Nanobody variants against bacterial Ferredoxin-1

The target is Ferredoxin-1, from bacteria: MSDEITVTFSKAGIEAPWDPECESLLDFAEEQGLTPPFSCRGGICNTCRQTLVSGEITYFEEPLDPPEEGFLLMCCSRPVTSVVIAI

The starting nanobody, numbered sequentially along its chain, is: QVQLQESGGGLVQAGGSLRLSCAASGITSSINAMAWYRQTPGKQRERIAIINFLGRTLYVDSVKGRFTISRDDAKNTMYLQMNSLIPEDTAVYYCNLLLLEYGDYENFWGRGTQVTVSS

Backbone model:
């Protein structure tokens, strides 16, 4: 268990192991039944912006307008470590 | 008030099958996800299967290919078909609902049903 990446959606009270077949944290949230906002799904806008409480993520598509520190764009990111997202 | 009632648990021989049911009442909004958890004494409750509002399913590796989650939206009921049971599947099984109410996600839990698999 020590090497498994865990994603926690702290407001929804969900903690689950990351699914490496998911493209993005947005897709992963939808797998859990969450419906976070989105528009472009490609990092062109900030509609999928959420608070990253802890952990590190990487972008597989470069955001056009990267969010400020402490936030992430869920639609174009994946976790690098276990993360806690305020959703 | 949302209430969940599990049924279908019991004692079964290894290699056997059981079908768990979870009937939900008091539902006033769409169900975002339905899940089955299980717990053995002294361990944390583990989610073993989930089905989301799009009908996508996820399973932990230990049950993949043996367990199938499904839902009947007309009856607000979900099912867990458990095949090829092994003694390690012995646990209390809980159903879980995720709803979005008034802008907040709410988790609702059943009381649990015991599944015992004998060798």
């Amino acid at each position: 268990m020590s090497d498994e990446i865990t994603v926690t959606f702290s407001k929804a009270g969900i903690e689950a192991p990351w699914d490496p077949e998911c493209e993005s944290l947005l897709d992963f949230a939808e797998e859990q039944g969450l419906t976070p906002p989105f528009s472009c799904r490609g990092g062109i806008c900030n509609t999928c912006r959420q608070t990253l409480v802890s952990g590190e993520i990487t972008y597989f598509e470069e955001p056009l307008d990267p969010p400020e520190e402490g936030f992430l764009l869920m639609c174009c990111s994946r976790p690098v470590t276990s993360v806690v997202i305020a959703i | 008030q949302v209430q969940l009632q599990e049924s279908g648990g019991g004692l079964v021989q290894a290699g056997g099958s059981l079908r768990l049911s979870c009937a939900a009442s008091g539902i006033t909004s769409s169900i975002n996800a339905m899940a089955w958890y299980r717990q053995t004494p002294g361990k944390q409750r583990e989610r073993i299967a989930i089905i989301n509002f799009l009908g996508r399913t996820l399973y932990v590796d230990s049950v993949k290919g043996r367990f199938t989650i499904s839902r009947d939206d007309a009856k607000n009921t979900m099912y867990l078909q458990m095949n090829s049971l092994i003694p390690e599947d012995t646990a209390v099984y809980y159903c879980n609902l995720l709803l979005l109410e008034y802008g907040d996600y709410e988790n609702f839990w059943g009381r649990g049903t015991q599944v015992t698999v004998s060798s």

All structures and binding effects described here come from computation, and none is measured.

The first variant carries Leu58Tyr in the binder's CDR2, and according to the prediction it binds better than the starting design. Leu58 rests against Glu31 on the target's helix, and the tyrosine keeps that contact, while the binder's Asn52 stops packing against the same glutamate. A broad ring with a polar tip may suit this charged surface better than leucine does, although the contacts themselves show no clear gain. This variant becomes the current lead.

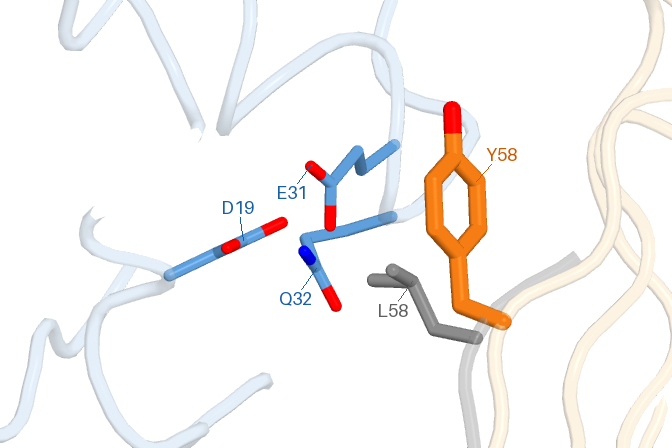
Leu58Tyr near the target's Asp19, Glu31 and Gln32, with the old side chain in gray, the new one in orange and target residues in blue. In every panel, a dashed line is a polar contact in that particular model; a bond that most other predictions lack is treated as absent in the text.

Phe53Tyr/Glu106Gln is expected to leave binding about as it is. In CDR2, the tyrosine lies against the target's loop residues Gly33 and Thr35 just as the phenylalanine does, and its hydroxyl finds no partner. Position 106 in CDR3 has no lasting contact with the target as either glutamate or glutamine. With the interface essentially unchanged, neither mutation is kept.

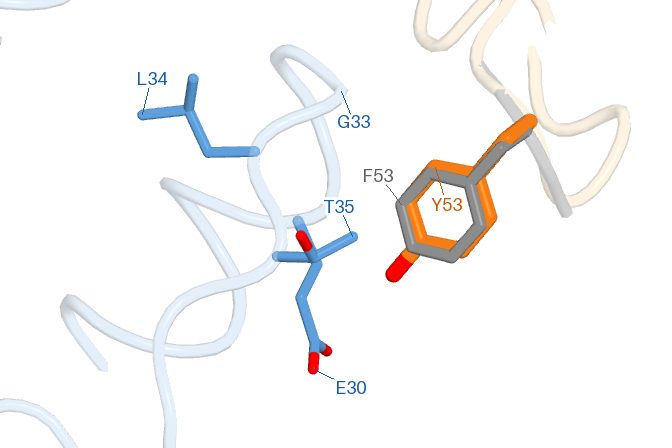
Phe53Tyr beside the target's Glu30, Gly33, Leu34 and Thr35.

Asn52Arg gives a much worse binder in the prediction. In the current lead, Asn52 of CDR2 hydrogen-bonds to the backbone of the target's Glu30, whereas the arginine variant cannot be placed reliably on the target. A positive charge might look attractive beside an acidic helix, but a backbone hydrogen bond needs the right reach, and arginine is probably too long to supply it. Asn52 stays.

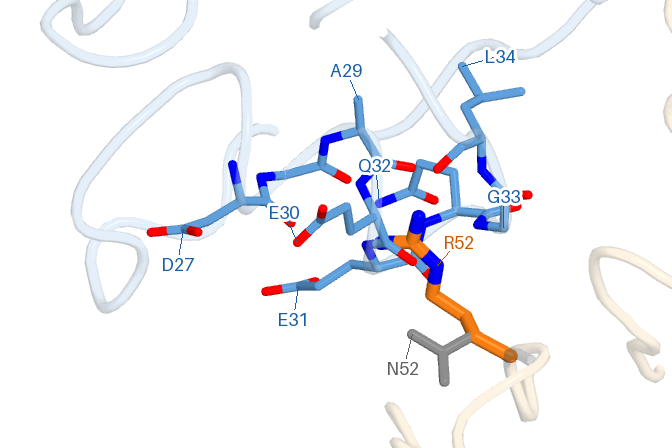
Asn52Arg, overlaid on the earlier design's pose, beside the target stretch from Asp27 to Leu34.

The Asn32Leu/Tyr105Met variant is predicted to bind far less well than the current lead. Asn32 in CDR1 sits against the target's Gly33 and hydrogen-bonds to its backbone. Tyr105 in CDR3 packs against the target's Ala12 and Leu34 and hydrogen-bonds to both the backbone and the side chain of Thr35. The variant has no dependable binding pose. Both replacements remove polar groups that hold the same target loop, which is a likely cause, but their effects cannot be separated and both are dropped.

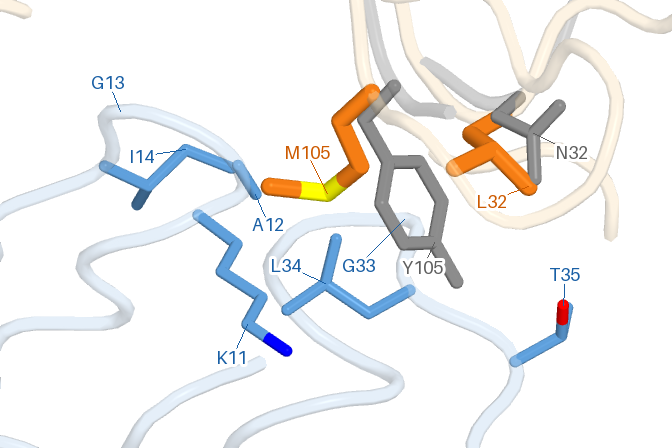
Asn32Leu and Tyr105Met, overlaid on the earlier design's pose, near the target's Ala12, Ile14, Gly33, Leu34 and Thr35.

Ile50Ser/Leu100Phe is expected to improve binding greatly. Ile50 in CDR2 presses against the target's Gln32, while the smaller serine only grazes Glu31 and Gln32. In CDR3, Leu100 brushes the target's Thr35, and the phenylalanine makes no lasting contact. The gains appear elsewhere. The binder's framework residue Arg47 now packs against the target's Ile14 and hydrogen-bonds to the backbone of Gln32, and its CDR2 residue Arg56 forms a salt bridge with the target's Asp27. The binder's Phe53 gives up its contact with Gly33.

One reading is that less bulk at position 50 lets the surrounding residues settle closer to the helix. Neither mutation is tested alone, however, so the credit belongs to the pair. Both join Tyr58 in the current lead.

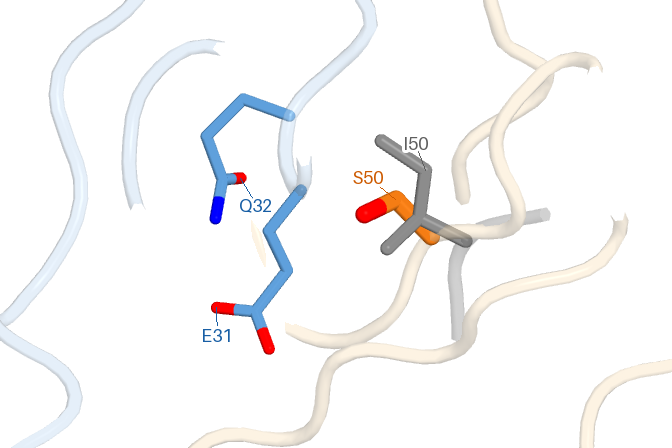
Ile50Ser next to the target's Glu31 and Gln32.

Tyr105Arg yields a far weaker predicted binder. The tyrosine's packing against the target's Ala12 and Leu34 and its hydrogen bonds to Thr35 give way to a complex with no well-defined arrangement. As a single mutation, this shows that the prediction depends heavily on position 105. Arginine can donate hydrogen bonds, but its flexible, charged side chain is probably a poor substitute for a flat ring against these nonpolar residues. It is not kept.

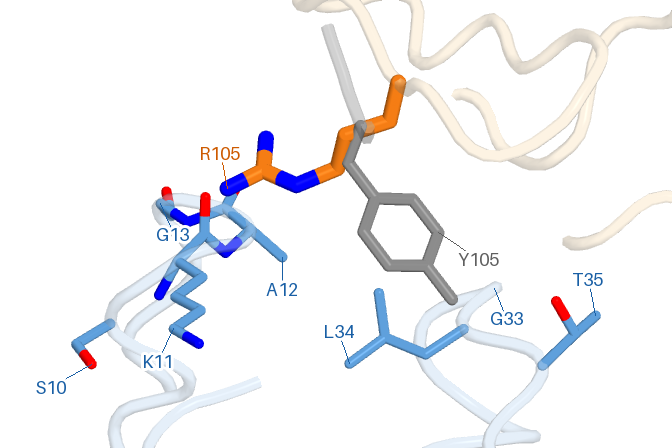
Tyr105Arg, overlaid on the earlier design's pose, near the target's Lys11, Ala12, Leu34 and Thr35.

According to the prediction, the Tyr105Ile variant also binds much worse than the current lead, and its position on the target is again uncertain. Isoleucine is nonpolar enough for the target's Ala12 and Leu34, but it is short and branched and has no group that could replace the hydroxyl in bonding to Thr35. Hydrophobicity alone therefore seems insufficient at this site, and Tyr105 remains.

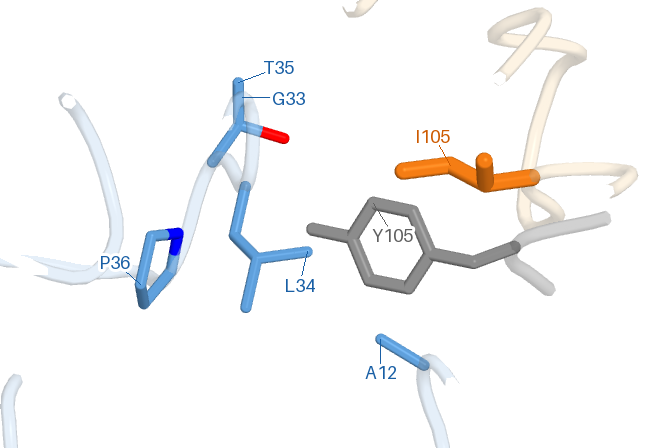
Tyr105Ile, overlaid on the earlier design's pose, near the target's Ala12, Gly33, Leu34, Thr35 and Pro36.

Phe53Asn/Tyr58Lys is expected to weaken binding severely. In the current lead, Phe53 rests on the target's Thr35. Tyr58, which at first touched only Glu31, by now lies across the target's Ala16, Asp19, Phe28, Glu31 and Gln32 and hydrogen-bonds to the backbone of Pro17, spanning strand and helix. With both rings gone, no reliable pose emerges. Lysine complements the nearby acids in charge but probably cannot cover this wide patch, and the loss of Phe53 may contribute as well. The pair is discarded.

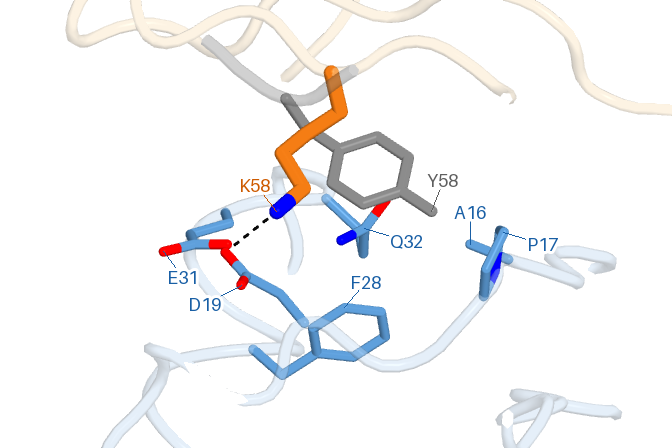
Tyr58Lys among the target's Ala16, Pro17, Asp19, Phe28, Glu31 and Gln32.

Ala33Arg makes a much poorer binder by computation. Ala33 in CDR1 only skims the target's Gln32 and Gly33, yet with arginine there the model finds no convincing way to dock. A light contact does not necessarily mean spare room: the alanine faces the point where the target's helix runs into a loop, and a long side chain probably crowds it. Alanine is retained.

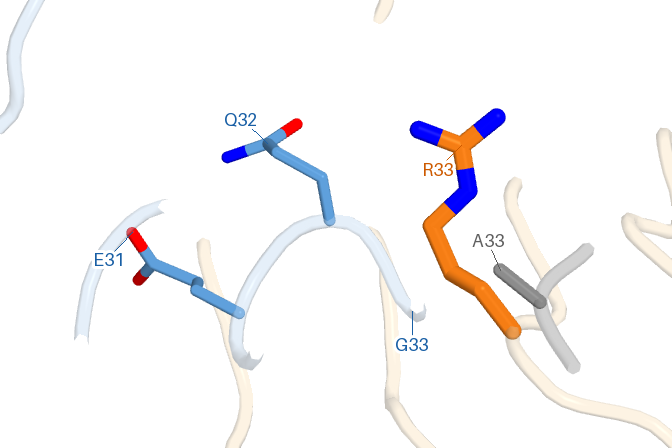
Ala33Arg facing the target's Glu31, Gln32 and Gly33.

The Thr57Ser variant is predicted to bind about as well as the current lead. Threonine and serine at this CDR2 position both make only glancing contact with the target's Glu31, so the methyl group that is removed appears to contribute little. The current lead keeps Thr57.

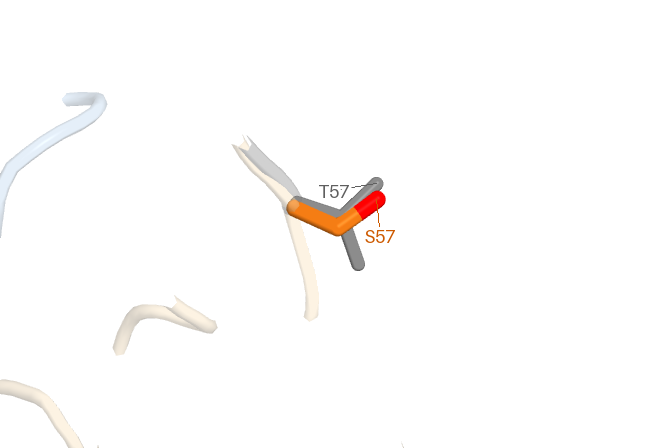
Thr57Ser in the binder, with no target residue close enough to be drawn.

Tyr58Trp/Tyr105His is expected to weaken binding. Tryptophan covers much of the same target patch as Tyr58, touching Ala16, Pro17, Asp19, Glu31 and Gln32, but it loses the contact with Phe28 and the hydrogen bond to the Pro17 backbone. His105 still packs against the target's Ala12 and Leu34 but makes no hydrogen bond to Thr35. The binder's Leu98 also loses touch with the target's Ile14. Other rings thus seem able to preserve the pose and much of the packing, while missing the bonds that tyrosine provides. The cost cannot be assigned to either mutation alone, and both tyrosines stay.

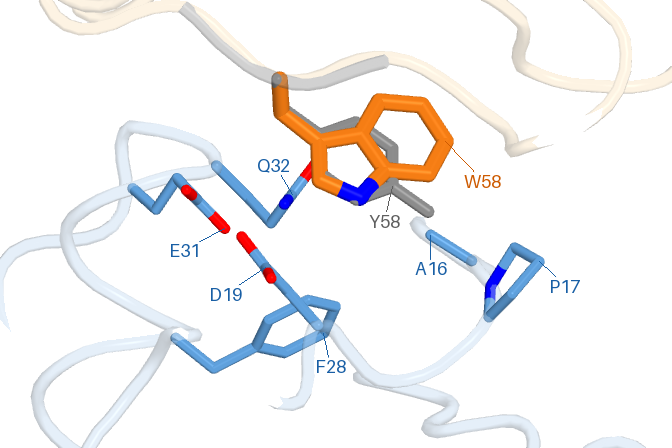
Tyr58Trp among the target's Ala16, Pro17, Asp19, Phe28, Glu31 and Gln32.

Leu98Ser/Tyr105Phe produces a far worse binder in the model. Leu98 in CDR3 normally lies against the target's Ile14 and Gly33, and Tyr105 ties into Thr35, but this variant has no trustworthy pose. Serine removes most of a nonpolar side chain, and phenylalanine keeps the ring while giving up the hydroxyl. Either loss could matter, so the result does not show what the hydroxyl alone is worth. Neither mutation is carried forward.

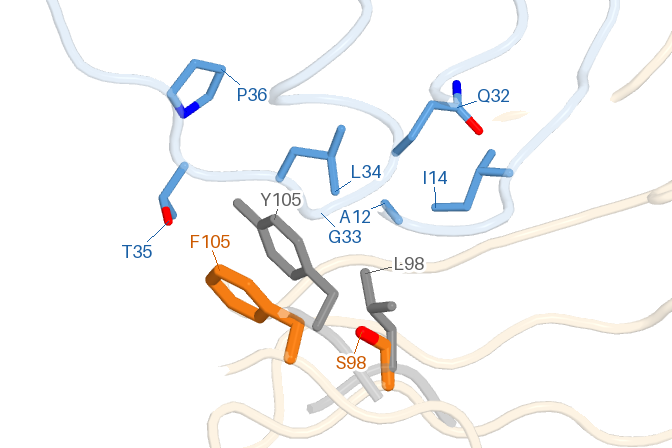
Leu98Ser and Tyr105Phe, overlaid on the earlier design's pose, near the target's Ala12, Ile14, Gly33, Leu34 and Thr35.

According to the prediction, the Leu98Arg/Asn107Ser variant binds far more weakly than the current lead. It replaces the leucine that meets the target's Ile14 and Gly33, along with the CDR3 asparagine that hydrogen-bonds to the backbone of the target's Ala12, and the resulting complex is poorly defined. Arginine would bring a charge against a nonpolar side chain, and serine may be too short to reach the backbone. Both variants with a polar residue at 98 fare badly, which suggests a need for hydrophobic packing there, though each carries a second mutation. Leu98 and Asn107 remain.

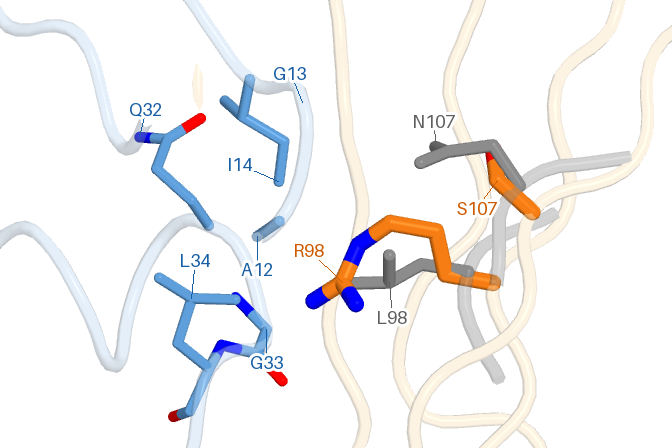
Leu98Arg and Asn107Ser, overlaid on the earlier design's pose, near the target's Ala12, Gly13, Ile14, Gln32 and Gly33.

Ser50Tyr/Arg56His is expected to reduce binding sharply. In the current lead, Ser50 lightly touches the target's Glu31 and Gln32, while Arg56 forms salt bridges with Asp27 and Glu31 and also lies along Glu31. The variant cannot be docked with confidence. Tyrosine probably overfills the space at 50, and histidine, shorter than arginine and mostly uncharged, is unlikely to maintain the salt bridges. The pair is not kept.

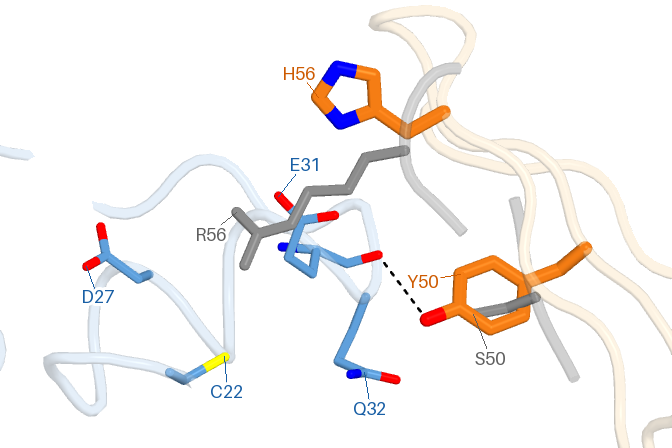
Ser50Tyr and Arg56His near the target's Cys22, Asp27, Glu31 and Gln32.

Ser50Arg on its own gives a much worse predicted binder. The serine's slight contact with the target's Glu31 and Gln32 is replaced by no settled pose at all, even though Glu31 offers an opposite charge. This isolates position 50 and supports the inference that space is limited there: isoleucine fits in the earlier designs, but neither variant with a larger residue holds its place. Ser50 stays.

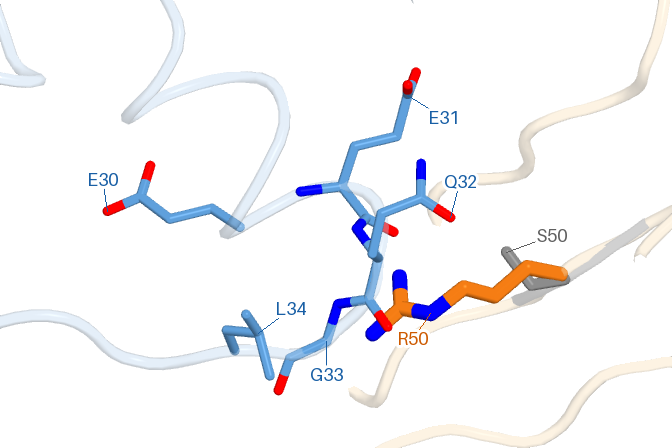
Ser50Arg, overlaid on the earlier design's pose, beside the target stretch from Glu30 to Leu34.

The Ser50Ala/Arg56Trp variant is predicted to bind worse than the current lead. Alanine makes no lasting contact with the target, where serine touches it only lightly. Tryptophan packs against the target's Glu30 and Glu31 but cannot form the arginine's salt bridges with Asp27 and Glu31. The pose survives, as would be expected if position 50 mainly needs to be small. The lost charge pairing is the likelier cause of the decline, although the alanine is not tested separately. Both mutations are dropped.

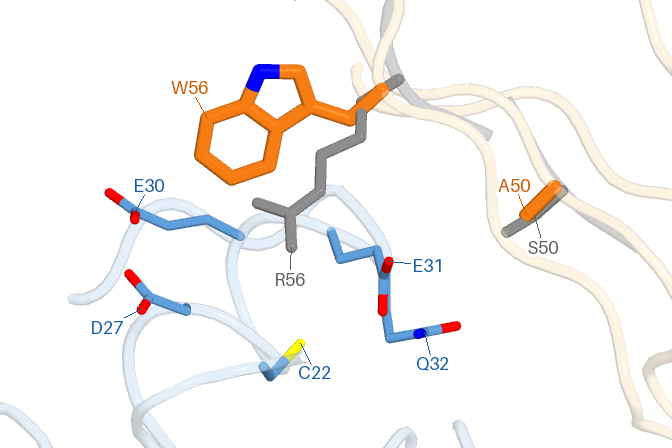
Ser50Ala and Arg56Trp near the target's Cys22, Asp27, Glu30, Glu31 and Gln32.

Phe53Arg/Tyr58Arg is expected to weaken binding greatly. Arg53 only brushes the target's Thr35, on which the phenylalanine rests. Arg58 makes faint contact with the target's Ala16, Pro17 and Gln32 in place of the tyrosine's broad packing and backbone hydrogen bond. The losses spread: the binder's Arg47 no longer bonds to the Gln32 backbone, and its Arg56 loses the salt bridge to Asp27 and the packing against Glu31. Neither new arginine gains a salt bridge, so added positive charge does not appear to make up for the missing rings. The current lead is unchanged.

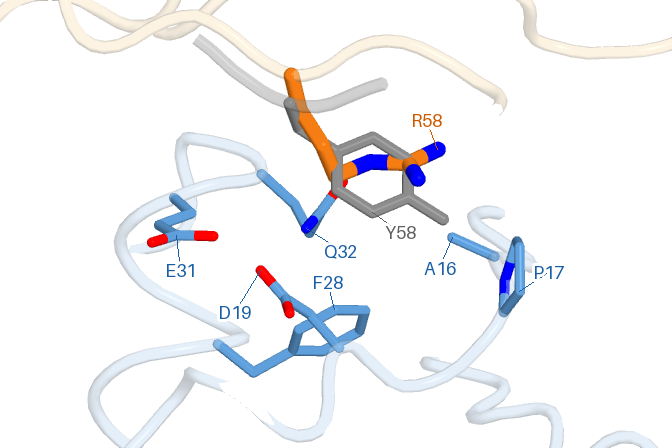
Tyr58Arg among the target's Ala16, Pro17, Asp19, Phe28, Glu31 and Gln32.

The best design overall is Ile50Ser/Leu58Tyr/Leu100Phe, which has a confidently modelled interface and is predicted to bind far better than the starting nanobody. Its sequence is: QVQLQESGGGLVQAGGSLRLSCAASGITSSINAMAWYRQTPGKQRERIASINFLGRTYYVDSVKGRFTISRDDAKNTMYLQMNSLIPEDTAVYYCNLLLFEYGDYENFWGRGTQVTVSS

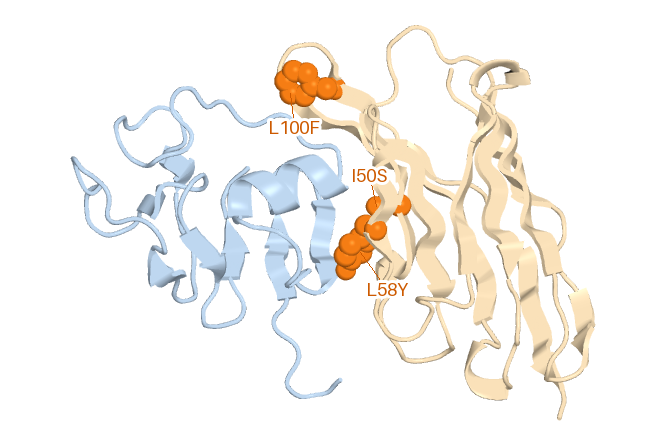
The final complex, with the target in pale blue, the binder in pale orange and the side chains that differ from the start as orange spheres.

For this target, the predictions favor a binder that holds the helix from Asp27 to Gln32, the loop that follows it and the neighboring strand. The clearest preferences are for tyrosine at binder positions 58 and 105, where a ring packs and a hydroxyl can hydrogen-bond. Tyr58 spans the target's strand and helix, and Tyr105 lies against Ala12 and Leu34 while bonding to Thr35. The binder's Asn32, Asn52 and Asn107 supply short polar side chains for the target backbone at Gly33, Glu30 and Ala12, respectively, though only Asn52 is tested alone.

Positive charge is favored where it has the right reach, with the binder's Arg56 pairing with the target's Asp27 and Glu31 and its Arg47 bonding to Gln32 and lying on Ile14. Binder position 98 appears to need a hydrophobic residue against the target's Ile14, and position 53 a ring, either phenylalanine or tyrosine, against Thr35. Positions 33 and 50 are best kept small, bearing in mind that the gain with Ser50 comes together with Phe100. Positions 57 and 106 accept conservative mutations. In the framework, the binder's Val60 rests on the target's Pro17, and its Asp61 sits near the like-charged Glu4, a possible repulsion that remains untested.

The predictions argue against bulk at binder positions 33 and 50, against giving up either key tyrosine, and against adding arginine or lysine simply because the target is acidic. Every variant here that introduces one of those two residues is predicted to bind far worse.